# Substitutions in a minibinder against an AbiEii/AbiGii toxin

The target was a bacterial nucleotidyl transferase of the AbiEii/AbiGii toxin family.

Target sequence: MTEYGKFYKERLYPLQDGILAIARRINVPFYLTGGTAISRHYSSVRYSDDLDLFVNRDPDFSKLIETFYSELEVESRHGSFSILTDRVLRFDDYAQIFISRQTSEKEMVTLKIDFVNDVAPHYGDIEWDETIGHVDSWRNILSNKVSALYRVEAKDVVDLWTLAKIRRFNWAEIFREASSKEAGLDMLLIYDLLKSFPREELASIKWIEPKPDEHLFMEDLNTVAYEMFEGKDNTLISGIVTSQ

Starting binder: DDDERIRRAAREFFIYVREMRRAGRMDEDDLLELMEAFLDFARDVMGDLSDDLRRRAIRFFFRYFSLS

The predicted pose of the binder on its target:
């Protein structure tokens, strides 16, 4: 197990699990989405730092945040972790909370939790995971990632690739769903962004071993760009390498 | 419509932020400062922001921020 693997397994993921266990115990409707949902529920190709907890058009969002925060305060008083109270953000449809825990005399582990009341259309079915609880559909995560491609981050590109390696779908349908979430989504601009993605940025990814071959990853990304532009069926799923 | 204009402004803003960070001309910043910069950008692109448009812009900003 790599040094990354030890950190996530022994430090950060136990803290994530503690927060997710609170959500399950109090039966709030938040579902885990984003990179951590992909990494911990769908396919473990990279480690993921944050919890992204969404509801969709929930009029009780502010009350849900109050309920969740009260339970975090209870757990904090029991000594499980500290809430960084000076870093709490609250808006009508968004909240951000940081949790920390001392893991040694010189090590502090910090977890960022984003809470969102999403107003975009939601696609696919919420799933259940015995450790996580409610998990966003892979299809909704995929269209979200496509709708956000303009800010092109290495981990977003890897997440897009990850979902394409494990699911059947048609790119025209995914693009239509992403377009319902992002006004004026420009296929030519997205194509250019994917084609120009610098391979060197893959060095920033905290891969779960084995690390993919970077040249093969870039070939896969070229395939994604082509198939998305042309509105074709995703073919990366047929390229999944299962070394058994 | 106004949501479409806001979402387009958010797209342009986050492309700009990415380019500035890659060029080393933007440090890791306070999220609230980034939000205020977005609101300034939105006013430059869209003109005046009513209270309603401002609330909607903030909502789309945080949504887009949280997708990664």
């Amino acid at each position: 197990m790599t040094e990354y693997g030890k950190f996530y397994k022994e430090r950060l993921y136990p803290l994530q699990d503690g927060i997710l266990a609170i959500a399950r115990r109090i039966n709030v409707p938040f579902y885990l989405t984003g990179g951590t949902a992909i990494s911990r529920h769908y396919s473990s190709v990279r480690y993921s730092d944050d919890l992204d907890l969404f509801v969709n058009r929930d009029p009780d969002f502010s009350k849900l945040i109050e309920t969740f925060y009260s339970e975090l305060e209870v757990e904090s008083r029991h000594g499980s972790f500290s809430i960084l109270t000076d870093r709490v953000l609250r808006f009508d449809d968004y909240a951000q909370i940081f949790i920390s825990r001392q893991t040694s005399e010189k090590e502090m582990v910090t977890l960022k939790i984003d809470f969102v009341n999403d107003v975009a259309p939601h696609y696919g079915d919420i799933e259940w995971d015995e450790t996580i609880g409610h998990v966003d559909s892979w299809r909704n995560i995929l269209s979200n990632k496509v709708s956000a491609l303009y800010r092109v981050e290495a981990k977003d590109v890897v997440d897009l690739w990850t979902l394409a390696k494990i699911r059947r779908f048609n790119w025209a349908e995914i693009f239509r769903e992403a377009s319902s979430k992002e006004a004026g989504l420009d296929m030519l601009l997205i194509y250019d962004l994917l084609k120009s993605f610098p391979r060197e940025e893959l060095a920033s990814i905290k891969w779960i071993e084995p690390k993919p071959d970077e040249h093969l990853f870039m070939e896969d990304l070229n395939t994604v760009a082509y198939e998305m532009f042309e509105g074709k069926d995703n073919t990366l799923i047929s390229g999944i390498v299962t070394s058994q | 419509d106004d949501d479409e204009r806001i979402r387009r402004a958010a797209r342009e803003f986050f492309i700009y932020v990415r380019e500035m960070r890659r060029a080393g001309r933007m440090d890791e910043d306070d999220l609230l400062e980034l939000m205020e910069a977005f609101l300034d950008f939105a006013r430059d692109v869209m003109g005046d922001l009513s209270d309603d448009l401002r609330r909607r812009a903030i909502r789309f900003f945080f949504r887009y921020f949280s997708l990664s």

Nobody measured binding here: every structure and outcome came from a predictive model.

## Step 1: R7K/F60L

We began with R7K/F60L. In the binder's first helix, R7 lay against target E182 and A183, while F60, in the third, had no lasting contact with the target. The pair ranked better and became the incumbent. K7 only grazed the target, and L60 stayed clear. Binder F14 met target R151, and binder Y64 traded its backbone hydrogen bonds with target A148 and R151 for a bond to E182. That rearrangement may have helped, but neither substitution could be credited alone.

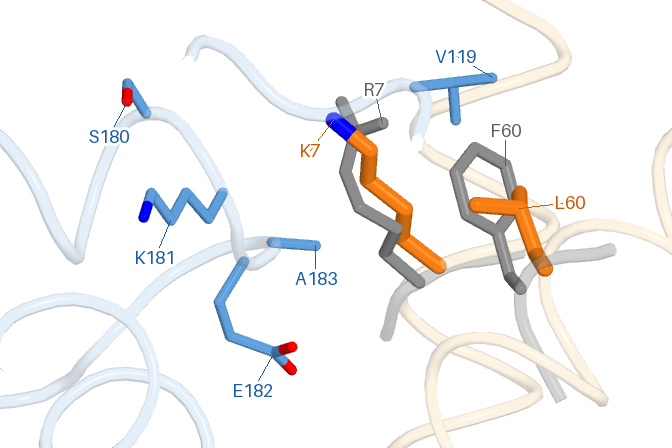
R7K/F60L near target S180, E182 and A183, with old side chains in gray, new ones in orange and target residues in blue. The close-ups each come from a single predicted structure, whose polar contacts are dashed; the description keeps to bonds found in a majority of the models.

## Step 2: F65Y

F65Y added a hydroxyl to a third-helix ring that rested on target Y94. The modelled interface improved, and this design took over as incumbent. Y65 kept the ring contact, and binder S68 formed a hydrogen bond with target R151. The hydroxyl had no evident bonding partner, though it may have suited the polar surroundings of Y94.

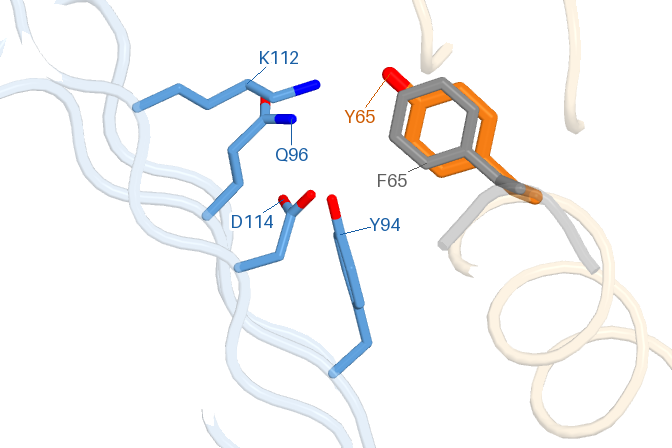
F65Y beside target Y94, Q96, K112 and D114.

## Step 3: R18K/Y64F

Next came R18K/Y64F. Binder R18, in the first helix, touched target R151 and hydrogen-bonded to the backbone of V152. Binder Y64, in the third, lay against target R151 and E182, bonding to the latter. Predicted affinity hardly moved, so the incumbent stayed. K18 reproduced the arginine's contacts, and F64 kept the packing while bonding to R151 through its backbone. The lost hydrogen bonds from binder positions 64 and 68 appeared to cost little.

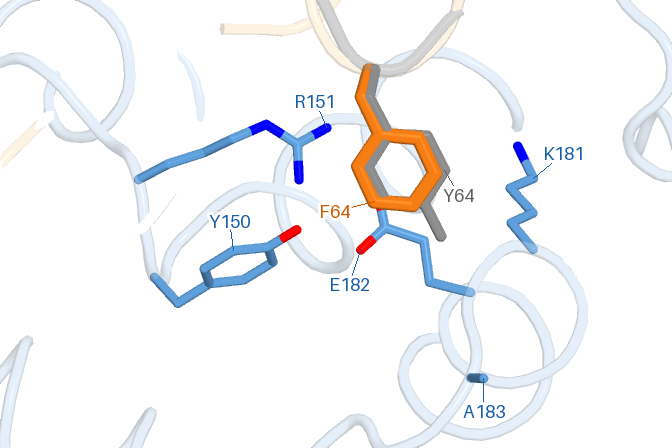
Y64F beside target R151 and E182.

## Step 4: R18K/F62L

Here R18K, at the contact with target R151 and V152, was paired with F62L. Binder F62 sat in the third helix against target F91 and Y94. This design was less likely to bind, by the model, and was set aside. K18 now formed a salt bridge with target E201. L62 still reached both rings, but binder R59 and R63 lost some packing. With R18K tolerated in the previous pair, suspicion fell on the leucine.

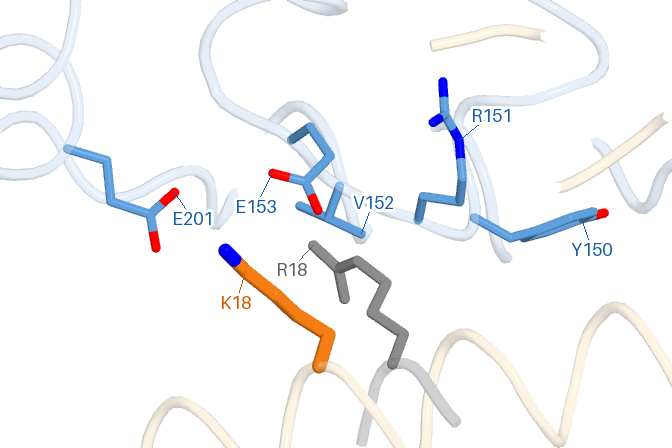
R18K near target R151, V152 and E201.

## Step 5: M35V

M35V put a short, branched side chain in the second helix, where methionine leaned on target F91. The design ranked about level with the incumbent, which remained. V35 scarcely reached the ring, suggesting that close packing from this position was dispensable.

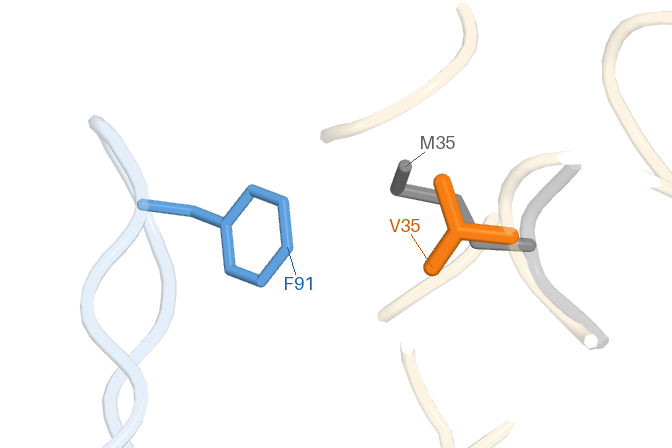
M35V facing target F91.

## Step 6: F62L

F62L was then tested alone, replacing the binder's ring against target F91 and Y94. Computed binding went down, and F62 was retained. Leucine touched both partners, but binder Y65 lost target Y94, and binder R18 lost target R151. A flat aromatic face probably fitted this patch better than a smaller, branched side chain, even though both are hydrophobic.

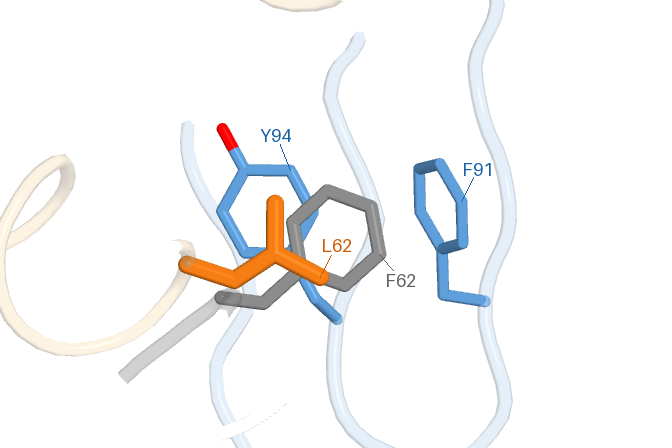
F62L against target F91 and Y94.

## Step 7: S66A

S66A removed a hydroxyl from the third helix, where serine just brushed target F54, Y94 and V116. The modelled interface was about as good as before, and the incumbent stood. A66 settled against target F54, a natural partner for a methyl group, while binder S68 lost its bond to target R151.

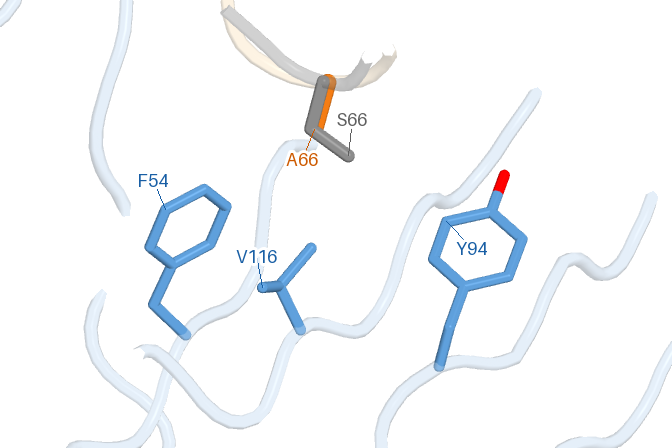
S66A near target F54, Y94 and V116.

## Step 8: E4A/F62L

In E4A/F62L, one substitution removed a first-helix glutamate that skimmed target A183, and the other replaced the ring against target F91 and Y94. The pair ranked worse and was dropped. A4 made no persistent contact. L62 kept its partners, but binder L32 slipped off target F91 and binder Y65 off target Y94. Since F62L had been unfavorable alone, it was the likely cause.

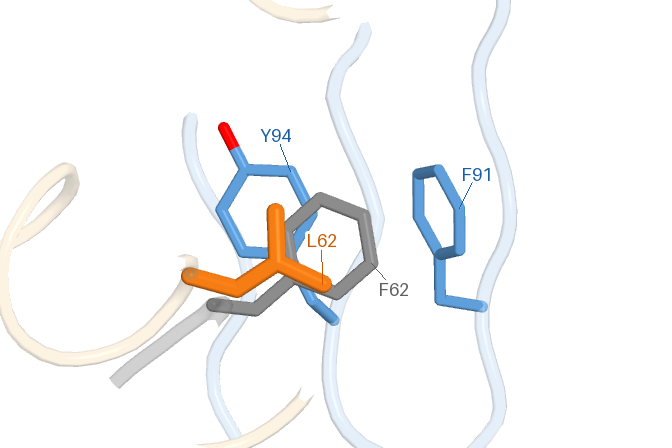
F62L beside target F91 and Y94 in the E4A/F62L design.

## Step 9: Y64F

Y64F by itself took away the hydroxyl of the binder tyrosine that bonded to target E182 and lay against R151. Computed binding held steady, leaving the incumbent in place. F64 touched both residues and again made a backbone hydrogen bond to R151. Apparently the ring was enough here.

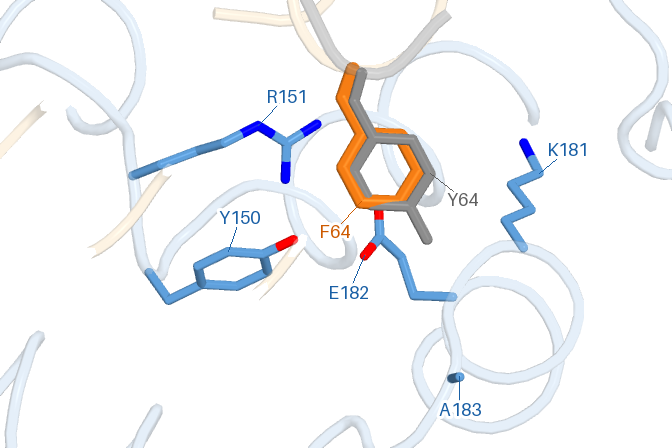
Y64F near target R151, K181 and E182.

## Step 10: K7W/R11G

K7W/R11G altered adjacent turns of the first helix, where K7 rested on target A183 and R11 on target Y150. The design was far less likely to bind, by the model, and was discarded. Its placement on the target was too uncertain to read contacts from. Tryptophan may have crowded the target's loop, and glycine may have loosened the helix and uncovered Y150, but these effects could not be separated.

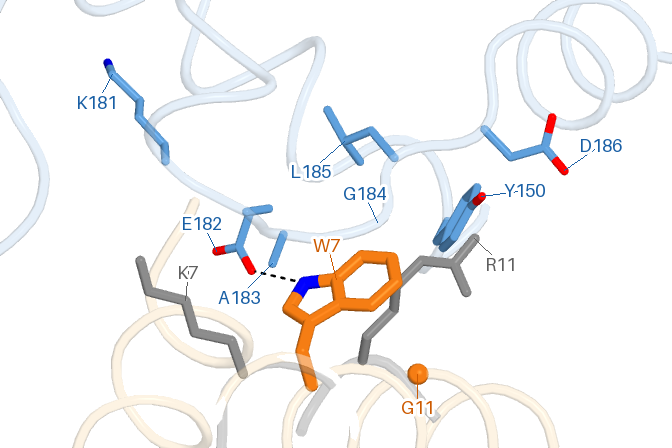
K7W/R11G near target Y150, E182 and A183.

## Step 11: R18K

On its own, R18K kept a positive charge where the binder touched target R151 and bonded to the V152 backbone. Predicted affinity was essentially unchanged, and arginine stayed. K18 preserved those interactions and also bonded to the backbone of target Y150, although binder Y65 lost target Y94. Either long, basic side chain seemed able to reach this loop's carbonyls.

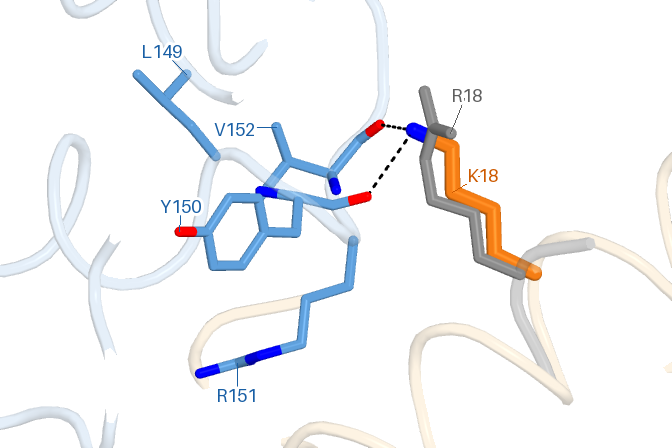
R18K alongside target Y150, R151 and V152.

## Step 12: R11D

R11D reversed the charge of the binder residue lying on target Y150. The ranking barely shifted, so the incumbent was kept. D11 still touched Y150 and formed a salt bridge with target R151, but it also approached the negative target E182. Attraction and repulsion may have roughly cancelled.

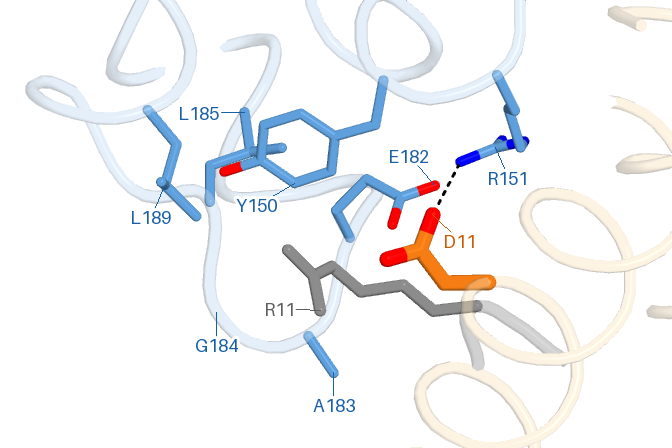
R11D among target Y150, R151 and E182.

## Step 13: M35Y

With M35Y, an aromatic ring replaced the binder methionine against target F91. The design was about as likely to bind, by the model, and was not adopted. Y35 held the same contact. Taken with valine, this suggested that the position was forgiving about size.

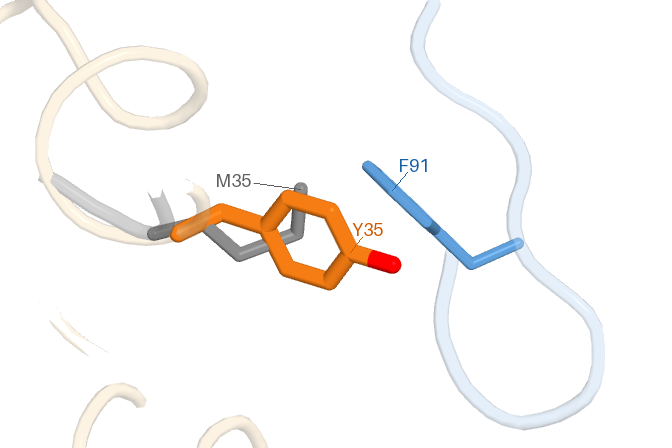
M35Y next to target F91.

## Step 14: R11L

R11L offered target Y150 a purely hydrophobic neighbor in place of the binder's arginine. The modelled interface deteriorated, and R11 remained. L11 touched Y150 and target E182, while binder S68 lost its bond to target R151, as it had in harmless steps too. Because both arginine and aspartate were acceptable, this charged neighborhood may have preferred a polar side chain.

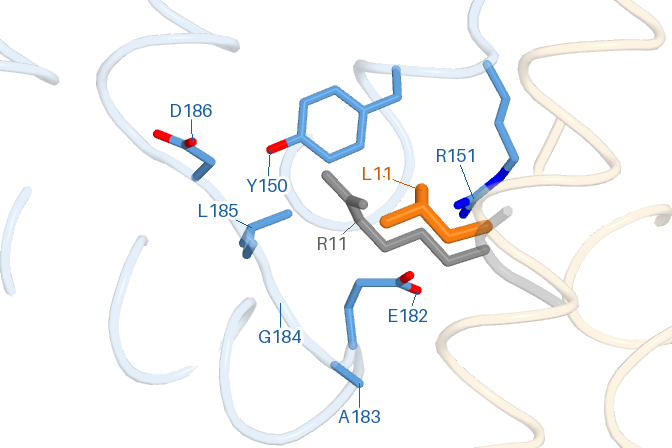
R11L beside target Y150, R151 and E182.

## Step 15: R63N/S66V

R63N/S66V changed the third helix. R63 formed a salt bridge with target D118, bonded to N144 and touched A120, though it sat near the target's positive K181. S66 lightly contacted target F54, Y94 and V116. Computed binding came out much the same, and the incumbent carried on. N63 made only a hydrogen bond to D118, while V66 nestled among target D52, F54, Y94, D114 and V116. Added packing and relief from repulsion might have offset the lost salt bridge.

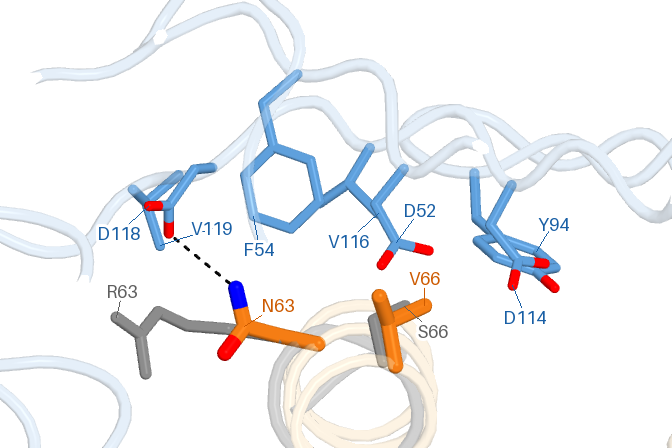
R63N/S66V near target F54, Y94, V116 and D118.

## Step 16: F62Y/Y65D

F62Y/Y65D changed the binder's F62, against target F91 and Y94, together with its Y65, against Y94. Predicted affinity was much lower, and the pair was rejected. Y62 kept both partners, but D65 left Y94 and sat near the target's negative D114. Binder L31 and L32 also lost hydrophobic contacts. Exchanging a ring for a repelled charge was a plausible cause, although the added hydroxyl on Y62 could have contributed.

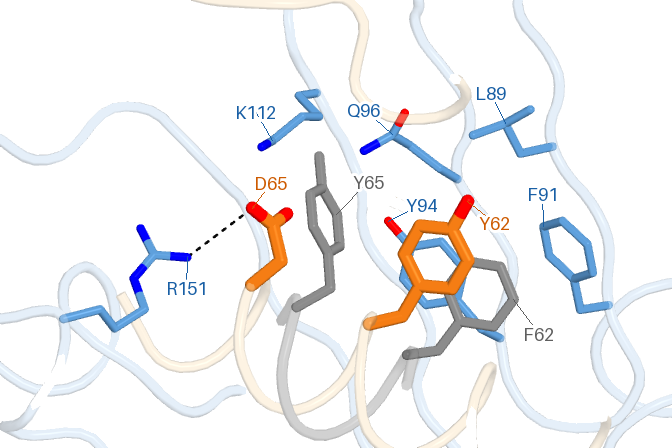
F62Y/Y65D near target L89, F91 and Y94.

## Step 17: Y65I/S68E

Y65I/S68E replaced the binder's ring against target Y94 and its terminal serine, which bonded to target R151. This design ranked far worse, and the incumbent stayed. I65 made no sustained contact. E68 gained a salt bridge with R151 and a backbone bond to target K155, but binder Y64 and R63 lost packing. The missing ring may have mattered, or the glutamate may have pulled the helix end out of position.

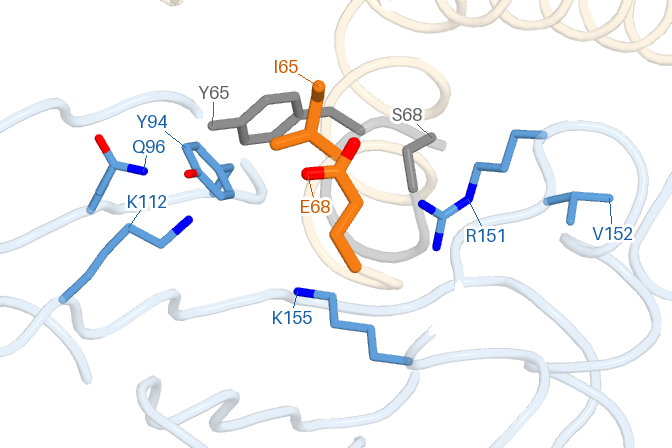
Y65I/S68E near target Y94, R151 and K155.

## What the target wanted

The best design overall was that of step 2, carrying R7K/F60L/F65Y. It ranked far better than the start, and its interface was predicted with confidence.

Final binder: DDDERIKRAAREFFIYVREMRRAGRMDEDDLLELMEAFLDFARDVMGDLSDDLRRRAIRLFFRYYSLS

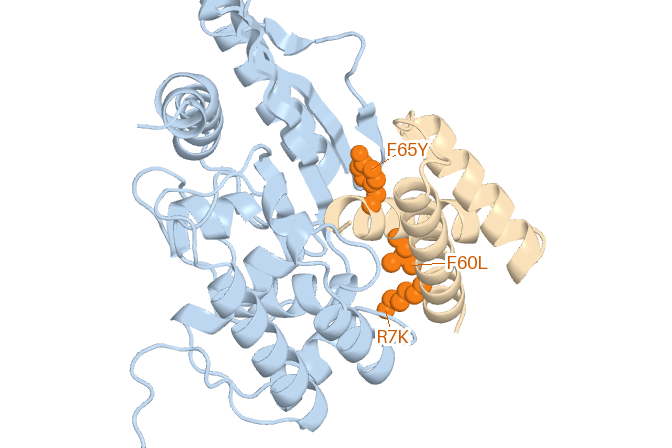
The final complex, with the target in pale blue, the binder in pale orange and the substituted side chains as orange spheres.

The predictions favored hydrophobic cover for target L89, F91 and Y94, supplied by binder L31, L32, M35, F62 and Y65. They preferred phenylalanine to leucine at binder position 62, and tyrosine to phenylalanine at 65. Position 35 accepted smaller or larger hydrophobic residues, and 66 accepted serine, alanine or, alongside R63N, valine.

Along the target's Y150–V152 loop, the model favored a charged residue over leucine at binder position 11, and accepted either basic residue at 18 and either tyrosine or phenylalanine at 64. Binder I15 on target Y150 and the salt bridge from binder R22 to target E201 went untested. The bridge from binder R63 to target D118 was replaceable, at least together with S66V.

Beyond leucine at 11 or 62, the predictions argued most strongly against K7W/R11G and both pairs that removed the ring at 65. A new salt bridge did not guarantee higher predicted affinity, so the safer course in the model was to preserve the aromatic cluster.